Designing a minibinder for a DUF177 domain-containing protein

How can a small helical protein grip a surface that mixes greasy side chains, charged groups and strand backbone? Covering nonpolar groups is generally favorable, but a polar group stripped of water needs a new partner. Our target is a DUF177 domain-containing protein from Verrucomicrobiota, possibly just one domain of it. All structures and outcomes here come from a prediction model, and real binding may differ.

Target sequence: MIKIHINQIPEGETLHLEGEMDPASLGLEEGGAQPLGLLSYTLDVGLSAGGLFATGTLAQKMKMTCVSCLQPFEYCLMVENFALQKELDGCELVDLTFEVREDIHLLLPMHPRCDLGGDKKCPVQFPQRVASSQEVSEARPVWAALDHIKL

Starting binder, 63 residues: MEELIRRIRRELREYSPELARMFEGMVEVYEMMKMPMNEESILMQAARSIMRYMRRLEEERHQ

In silico complex, binder last:
Amino acid sequence: MIKIHINQIPEGETLHLEGEMDPASLGLEEGGAQPLGLLSYTLDVGLSAGGLFATGTLAQKMKMTCVSCLQPFEYCLMVENFALQKELDGCELVDLTFEVREDIHLLLPMHPRCDLGGDKKCPVQFPQRVASSQEVSEARPVWAALDHIKL
Amino acid sequence: MEELIRRIRRELREYSPELARMFEGMVEVYEMMKMPMNEESILMQAARSIMRYMRRLEEERHQ
């Protein structure tokens, strides 16, 4: 749980937070990933325009199964530019857990391969194909809505 | 970069004025915190805004 009391945020500055949280609420297994250890975070939290914002980094080690060779492998998901902005509805206690979960799922690989980290080669190679420009991201329902907006 | 932001804002506004405002808020956070402002990051700002907007719609339907 990442919970913040708004009255602890200094005027004109950000509140710096470092910590770890239990990944159980992140739903990683639904995305085909088994968490290894805790999610670690480093955040700067502030208030602006009547709302709360936070920026920072997230890191979660996980075990995944390669879609090509079917072997398990370890992967460290790094969110180096985590960012959120939310309105304050009169609440003094703000929970950031849902926004963390959303970013993790946004960046979770849809088709993980064991060479994802660049440190090894997958023993199974497919013939080269022309890459689709529409494969920028595979966040399922979110990217479907984006397709309808015509970027 | 400003052209890309304007195009995305316009497209999001056609879908929902609220979504466009959420995107504008995210851009302001990136600017204020001096986060990278390139094509990839701007697309990420849009994706974050869309995901959070969709969560809000889902919560409103259950109220």

Every replacement is in the binder. Each variant is made from and compared with the incumbent, the best design so far.

1. Problem: With M to E at position 44 and I to K at position 50, does the binder become less sticky? Solution: Yes, it is predicted to be less sticky. In the incumbent's third helix, M44 rests on target L106 and L107, and I50 on target L146. The variant has no reliable modelled pose; charges probably suit these leucines poorly.

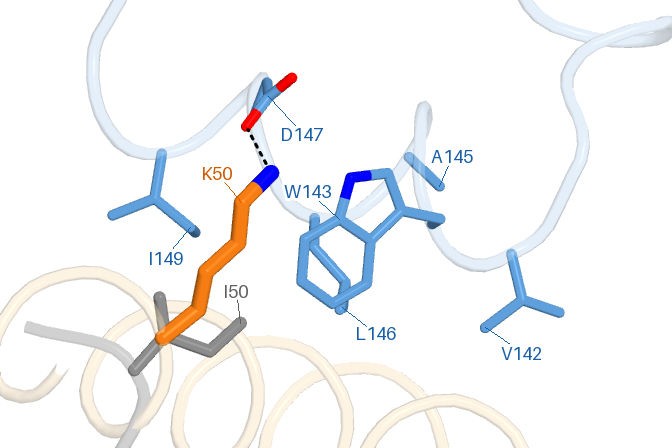
I to K at position 50 near target V142, W143 and L146, with the old side chain gray, the new orange and target residues blue. Here and below, any dashes link polar atoms that lie close in one sampled model; only those that persist from model to model count as bonds in the text.

2. Problem: What do E to I at position 11 and Q to A at position 45 do to the strength of the complex? Solution: They are predicted to strengthen it. In the first helix, E11 touches target I149, K150 and L151, whereas I11 keeps only K150. Position 45, in the third helix, makes no lasting contact either way. The contacts do not explain the gain, though alanine generally favors helices. This variant becomes the incumbent.

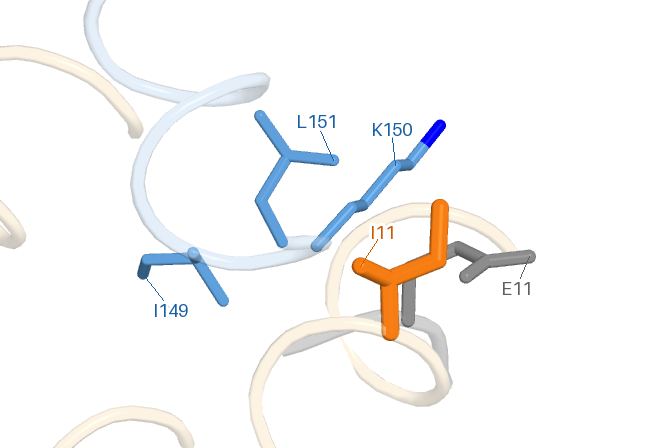
E to I at position 11 beside target I149, K150 and L151.

3. Problem: What is the expected binding outcome of Y to H at position 15 and M to Q at position 44? Solution: Probably diminished binding. First-helix Y15 leans on target I149, a contact histidine lacks. Q44 gives up methionine's hold on target L107 and only grazes N81. Lost nonpolar packing is a plausible cause, and the incumbent stays.

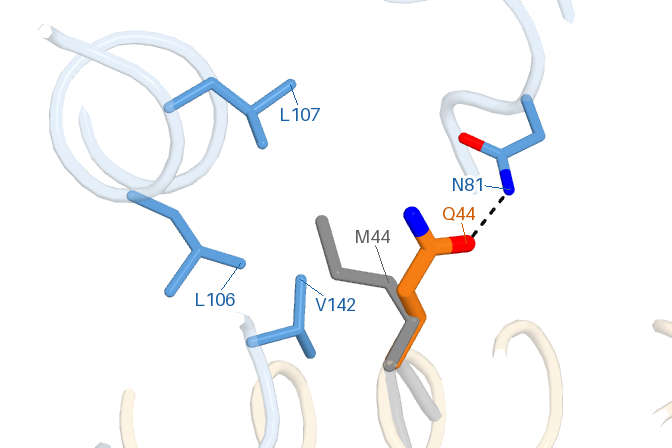
M to Q at position 44 near target N81, L106 and L107.

4. Problem: Do R to Y at position 48 and R to N at position 52 make the binder less sticky? Solution: Yes, much less, the model predicts. These third-helix arginines hydrogen-bond to target backbone, R48 at N81 and R52 at A83 and E99. Both form salt bridges with target D103, and R52 also with E102. Neutral replacements cannot supply that charge pairing, which may be why no dependable pose emerges.

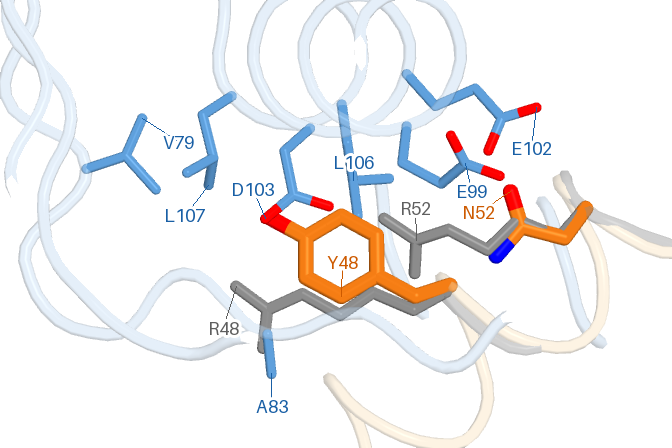
R to Y at position 48 and R to N at position 52, overlaid on the incumbent's pose near target A83, E99, E102 and D103.

5. Problem: What do L to G at position 43 and R to I at position 48 do to the complex? Solution: They are predicted to weaken it greatly, leaving its arrangement uncertain. Glycine removes the side chain that meets target W143 and may loosen the third helix. Isoleucine cannot reproduce R48's hydrogen bond or salt bridge. Either loss could be responsible.

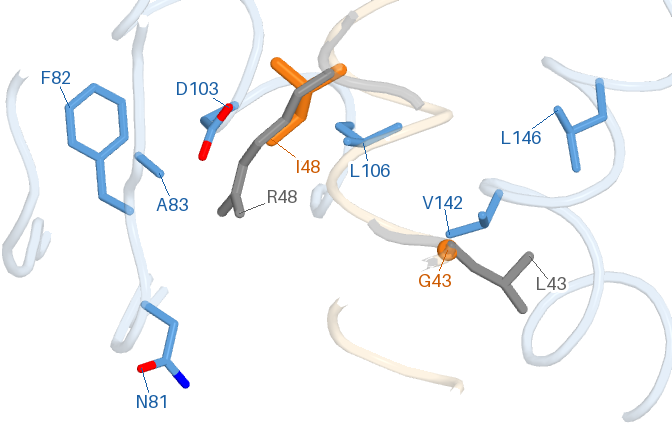
L to G at position 43 and R to I at position 48, overlaid on the incumbent's pose near target N81, D103 and L146.

6. Problem: What is the expected outcome of Y to L at position 15 and M to L at position 54? Solution: Probably improved binding. L15 drops tyrosine's contact with target I149, and third-helix position 54 has no stable target partner before or after. The contacts offer no explanation; leucine may support the binder's own fold. Histidine's loss of the same contact therefore need not explain variant 3. Both leucines join the incumbent.

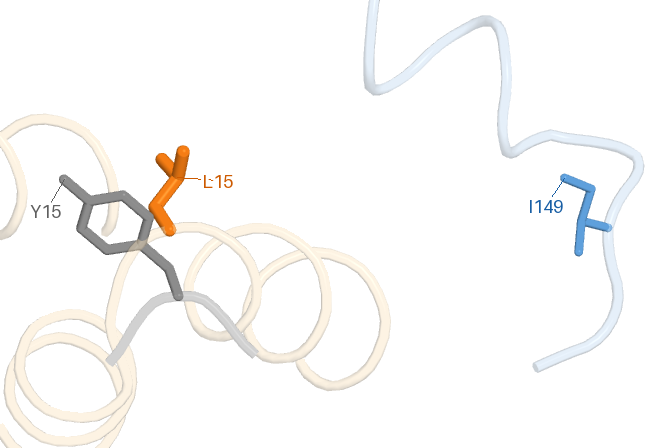
Y to L at position 15 near target I149.

7. Problem: With I to R at position 11 and M to Q at position 33, is the binder less sticky? Solution: No, it is predicted to be stickier. I11 has no persistent contact in the incumbent, but R11 lies against target I149 and hydrogen-bonds to the backbone of H148. In the second helix, Q33 loses methionine's contact with target T14, keeps F53 and T55, and hydrogen-bonds to T55. Binder L43 and M44 also gain packing. Combining polar bonds with packing plausibly helps, and both replacements are carried forward.

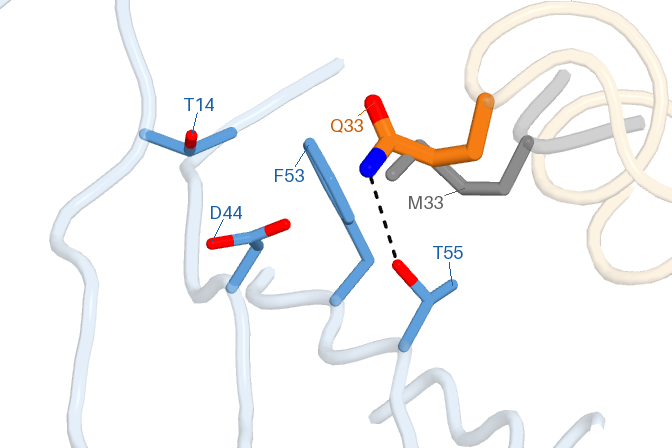
M to Q at position 33 beside target T14, F53 and T55.

8. Problem: What do Y to F at position 30 and Q to R at position 33 do to the strength of the complex? Solution: The prediction is a large weakening. R33 keeps glutamine's contacts and adds a salt bridge to target D44. However, second-helix Y30 sits against target A83, which F30 scarcely reaches, and binder R48 loses A83 too. Poorer seating on this strand may outweigh the new bridge.

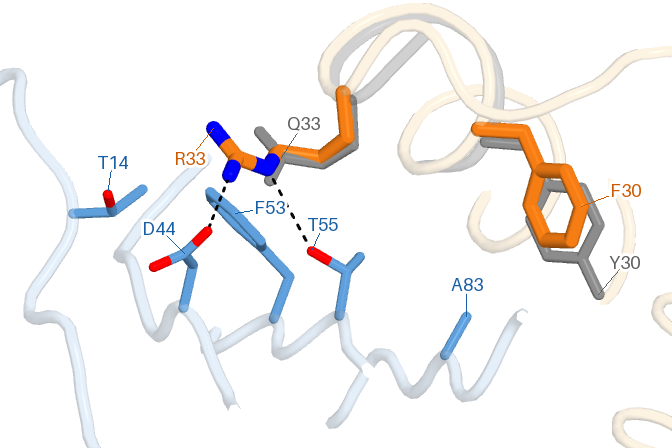
Y to F at position 30 and Q to R at position 33 near target D44, F53, T55 and A83.

9. Problem: What binding outcome is expected from A to E at position 47 and R to H at position 48? Solution: Probably greatly diminished binding, with no trustworthy pose. Small A47, in the third helix, nestles against target L106 and W143, where glutamate would likely crowd and bury a charge. Histidine, shorter than arginine and mostly neutral, seems a poor partner for target D103.

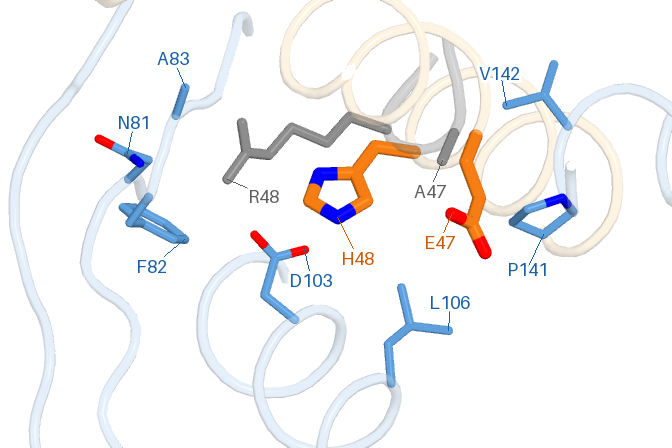
A to E at position 47 and R to H at position 48 near target N81, D103 and L106.

10. Problem: Do Y to W at position 30 and M to I at position 32 make the binder less sticky? Solution: Yes, far less by prediction. Y30 meets target A83, and M32, also in the second helix, meets target F53. The model cannot place the variant with confidence. A larger ring and a branched side chain may fit this strand surface badly.

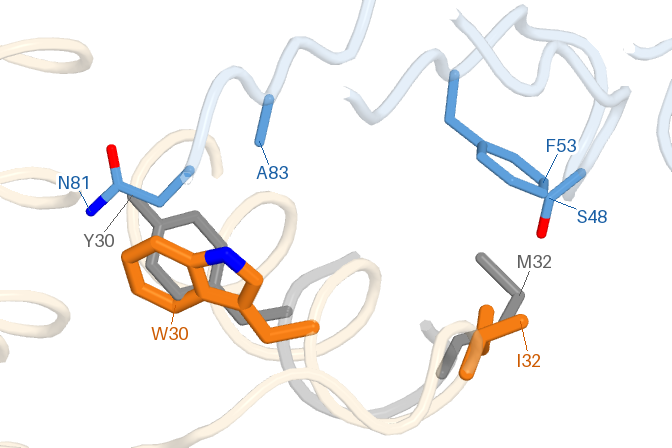
Y to W at position 30 and M to I at position 32 near target F53 and A83.

11. Problem: What do Q to I at position 33 and R to V at position 55 do to the complex? Solution: They are expected to weaken it sharply, and the pose is unresolved. Isoleucine cannot make Q33's hydrogen bond to target T55. Third-helix R55 covers target F98 and pairs with E99 and E102, acids that valine would probably leave without that support.

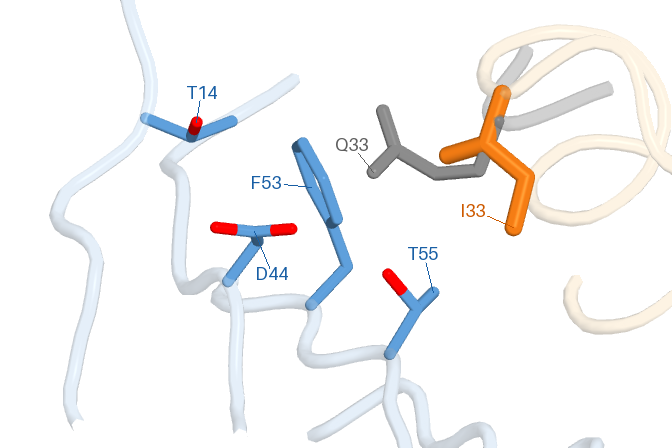
Q to I at position 33 beside target F53 and T55.

12. Problem: What is the expected outcome of M to D at position 22 and M to R at position 32? Solution: Probably much poorer binding. Second-helix M22 only brushes target Q85, whereas D22 makes a backbone hydrogen bond with it. R32 retains target F53 and hydrogen-bonds to S48. Yet binder A47 leaves target L106 and W143 for V142, suggesting that the new charges disturb packing elsewhere.

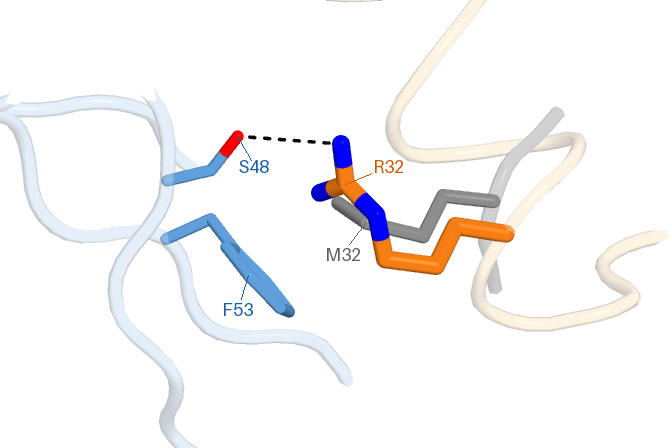
M to R at position 32 beside target S48 and F53.

13. Problem: With R to Q at position 52 and R to F at position 55, does the binder lose stickiness? Solution: Yes, a great deal in the model. Q52 hydrogen-bonds to the backbone of target Q85, and F55 still covers target F98. But the arginines' salt bridges to target E99, E102 and D103 vanish, and neutral contacts apparently cannot compensate.

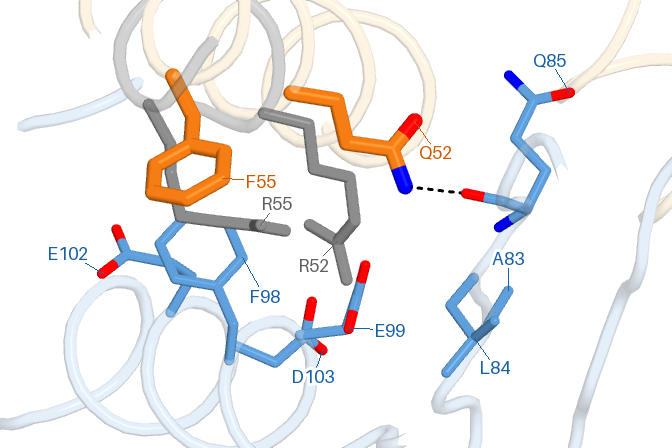
R to Q at position 52 and R to F at position 55 near target Q85, F98, E99, E102 and D103.

14. Problem: What do I to F at position 8 and R to Y at position 52 do to the strength of the complex? Solution: They are predicted to weaken it greatly. First-helix I8 has no regular partner, while F8 reaches target V142, W143 and L146; binder L43 meanwhile loses L146 and K150. Y52 lies on target L84, F98 and E99 but forfeits the bridges to E102 and D103. Added aromatic packing seems not to repay these losses.

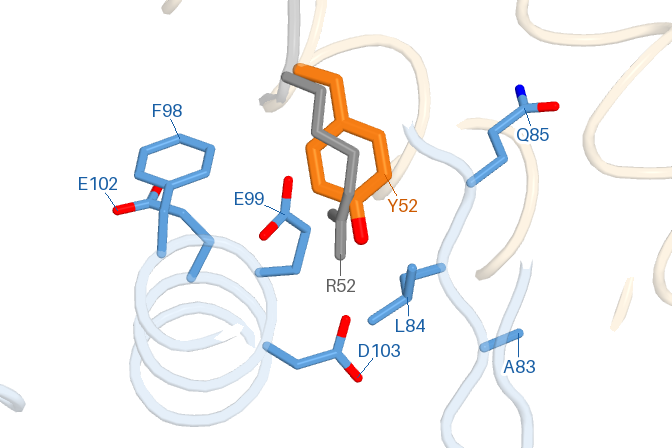
R to Y at position 52 near target L84, F98, E99, E102 and D103.

15. Problem: What binding outcome is expected from R to E at position 11 and Y to F at position 30? Solution: Probably greatly diminished binding. E11 keeps target I149 but loses the hydrogen bond to H148. F30 still meets target A83. Variant 8 also carries F30, so the tyrosine hydroxyl may matter, although no target bond explains why and neither variant isolates it.

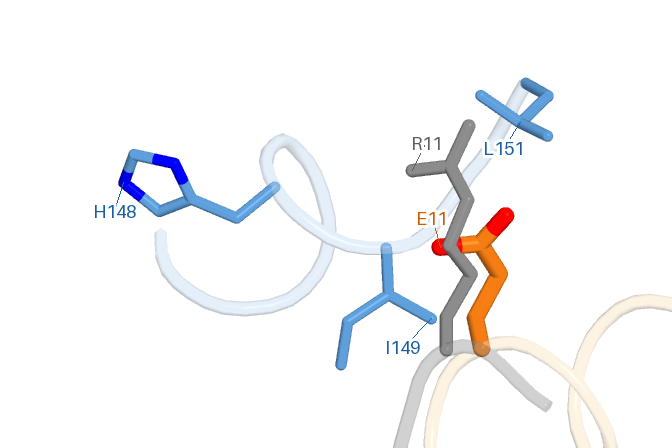
R to E at position 11 beside target H148 and I149.

16. Problem: Does R to K at both positions 48 and 55 make the binder less sticky? Solution: Yes, it is predicted to be far less sticky. K48 keeps the bridge to target D103, but its backbone partner shifts from N81 to A83 and it loses F82. K55 only skims target E102, without salt bridges. Charge alone seems insufficient; arginine's longer reach and broad hydrogen-bonding head probably matter.

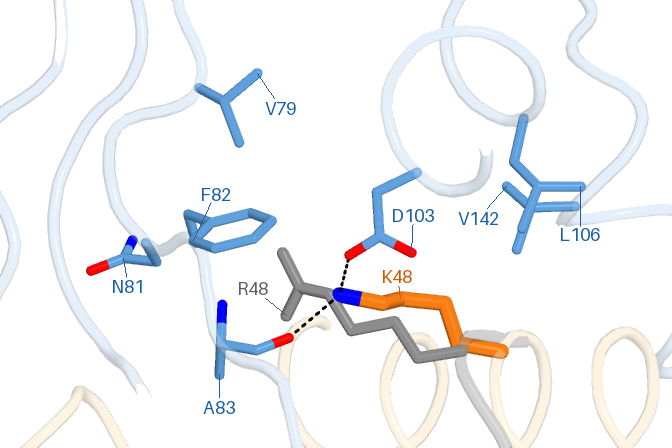
R to K at position 48 near target N81, F82, A83 and D103.

The best design is variant 7, with a confidently modelled interface and far better predicted binding than the start. It carries E to R at position 11, Y to L at 15, M to Q at 33, Q to A at 45 and M to L at 54.

Final binder: MEELIRRIRRRLRELSPELARMFEGMVEVYEMQKMPMNEESILMAAARSIMRYLRRLEEERHQ

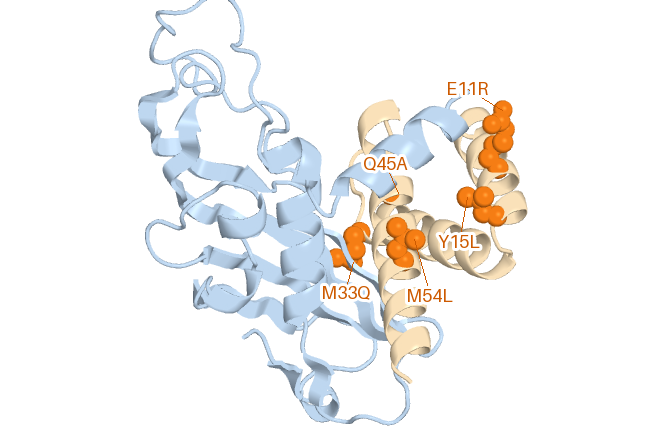
The final complex, with the target pale blue, the binder pale orange and side chains that differ from the start as orange spheres.

What does this target want? Because replacements come in pairs, individual preferences are inferences. The predictions favor arginines at binder positions 48, 52 and 55, facing target E99, E102 and D103, with R48 also bonding to the N81 backbone. They favor nonpolar binder residues L43, M44, I50 and M51, plus a small A47, against the target patch around L106, L107, V142, W143 and L146. Along the target's strands, they favor binder Y30 on A83, M32 on F53 and Q33 bonding to T55, while binder R11 reaches the backbone of target H148. They argue against placing charges in the greasy patch, altering the ring at position 30, or trading the arginines for neutral residues or even lysine, whatever new contacts appear.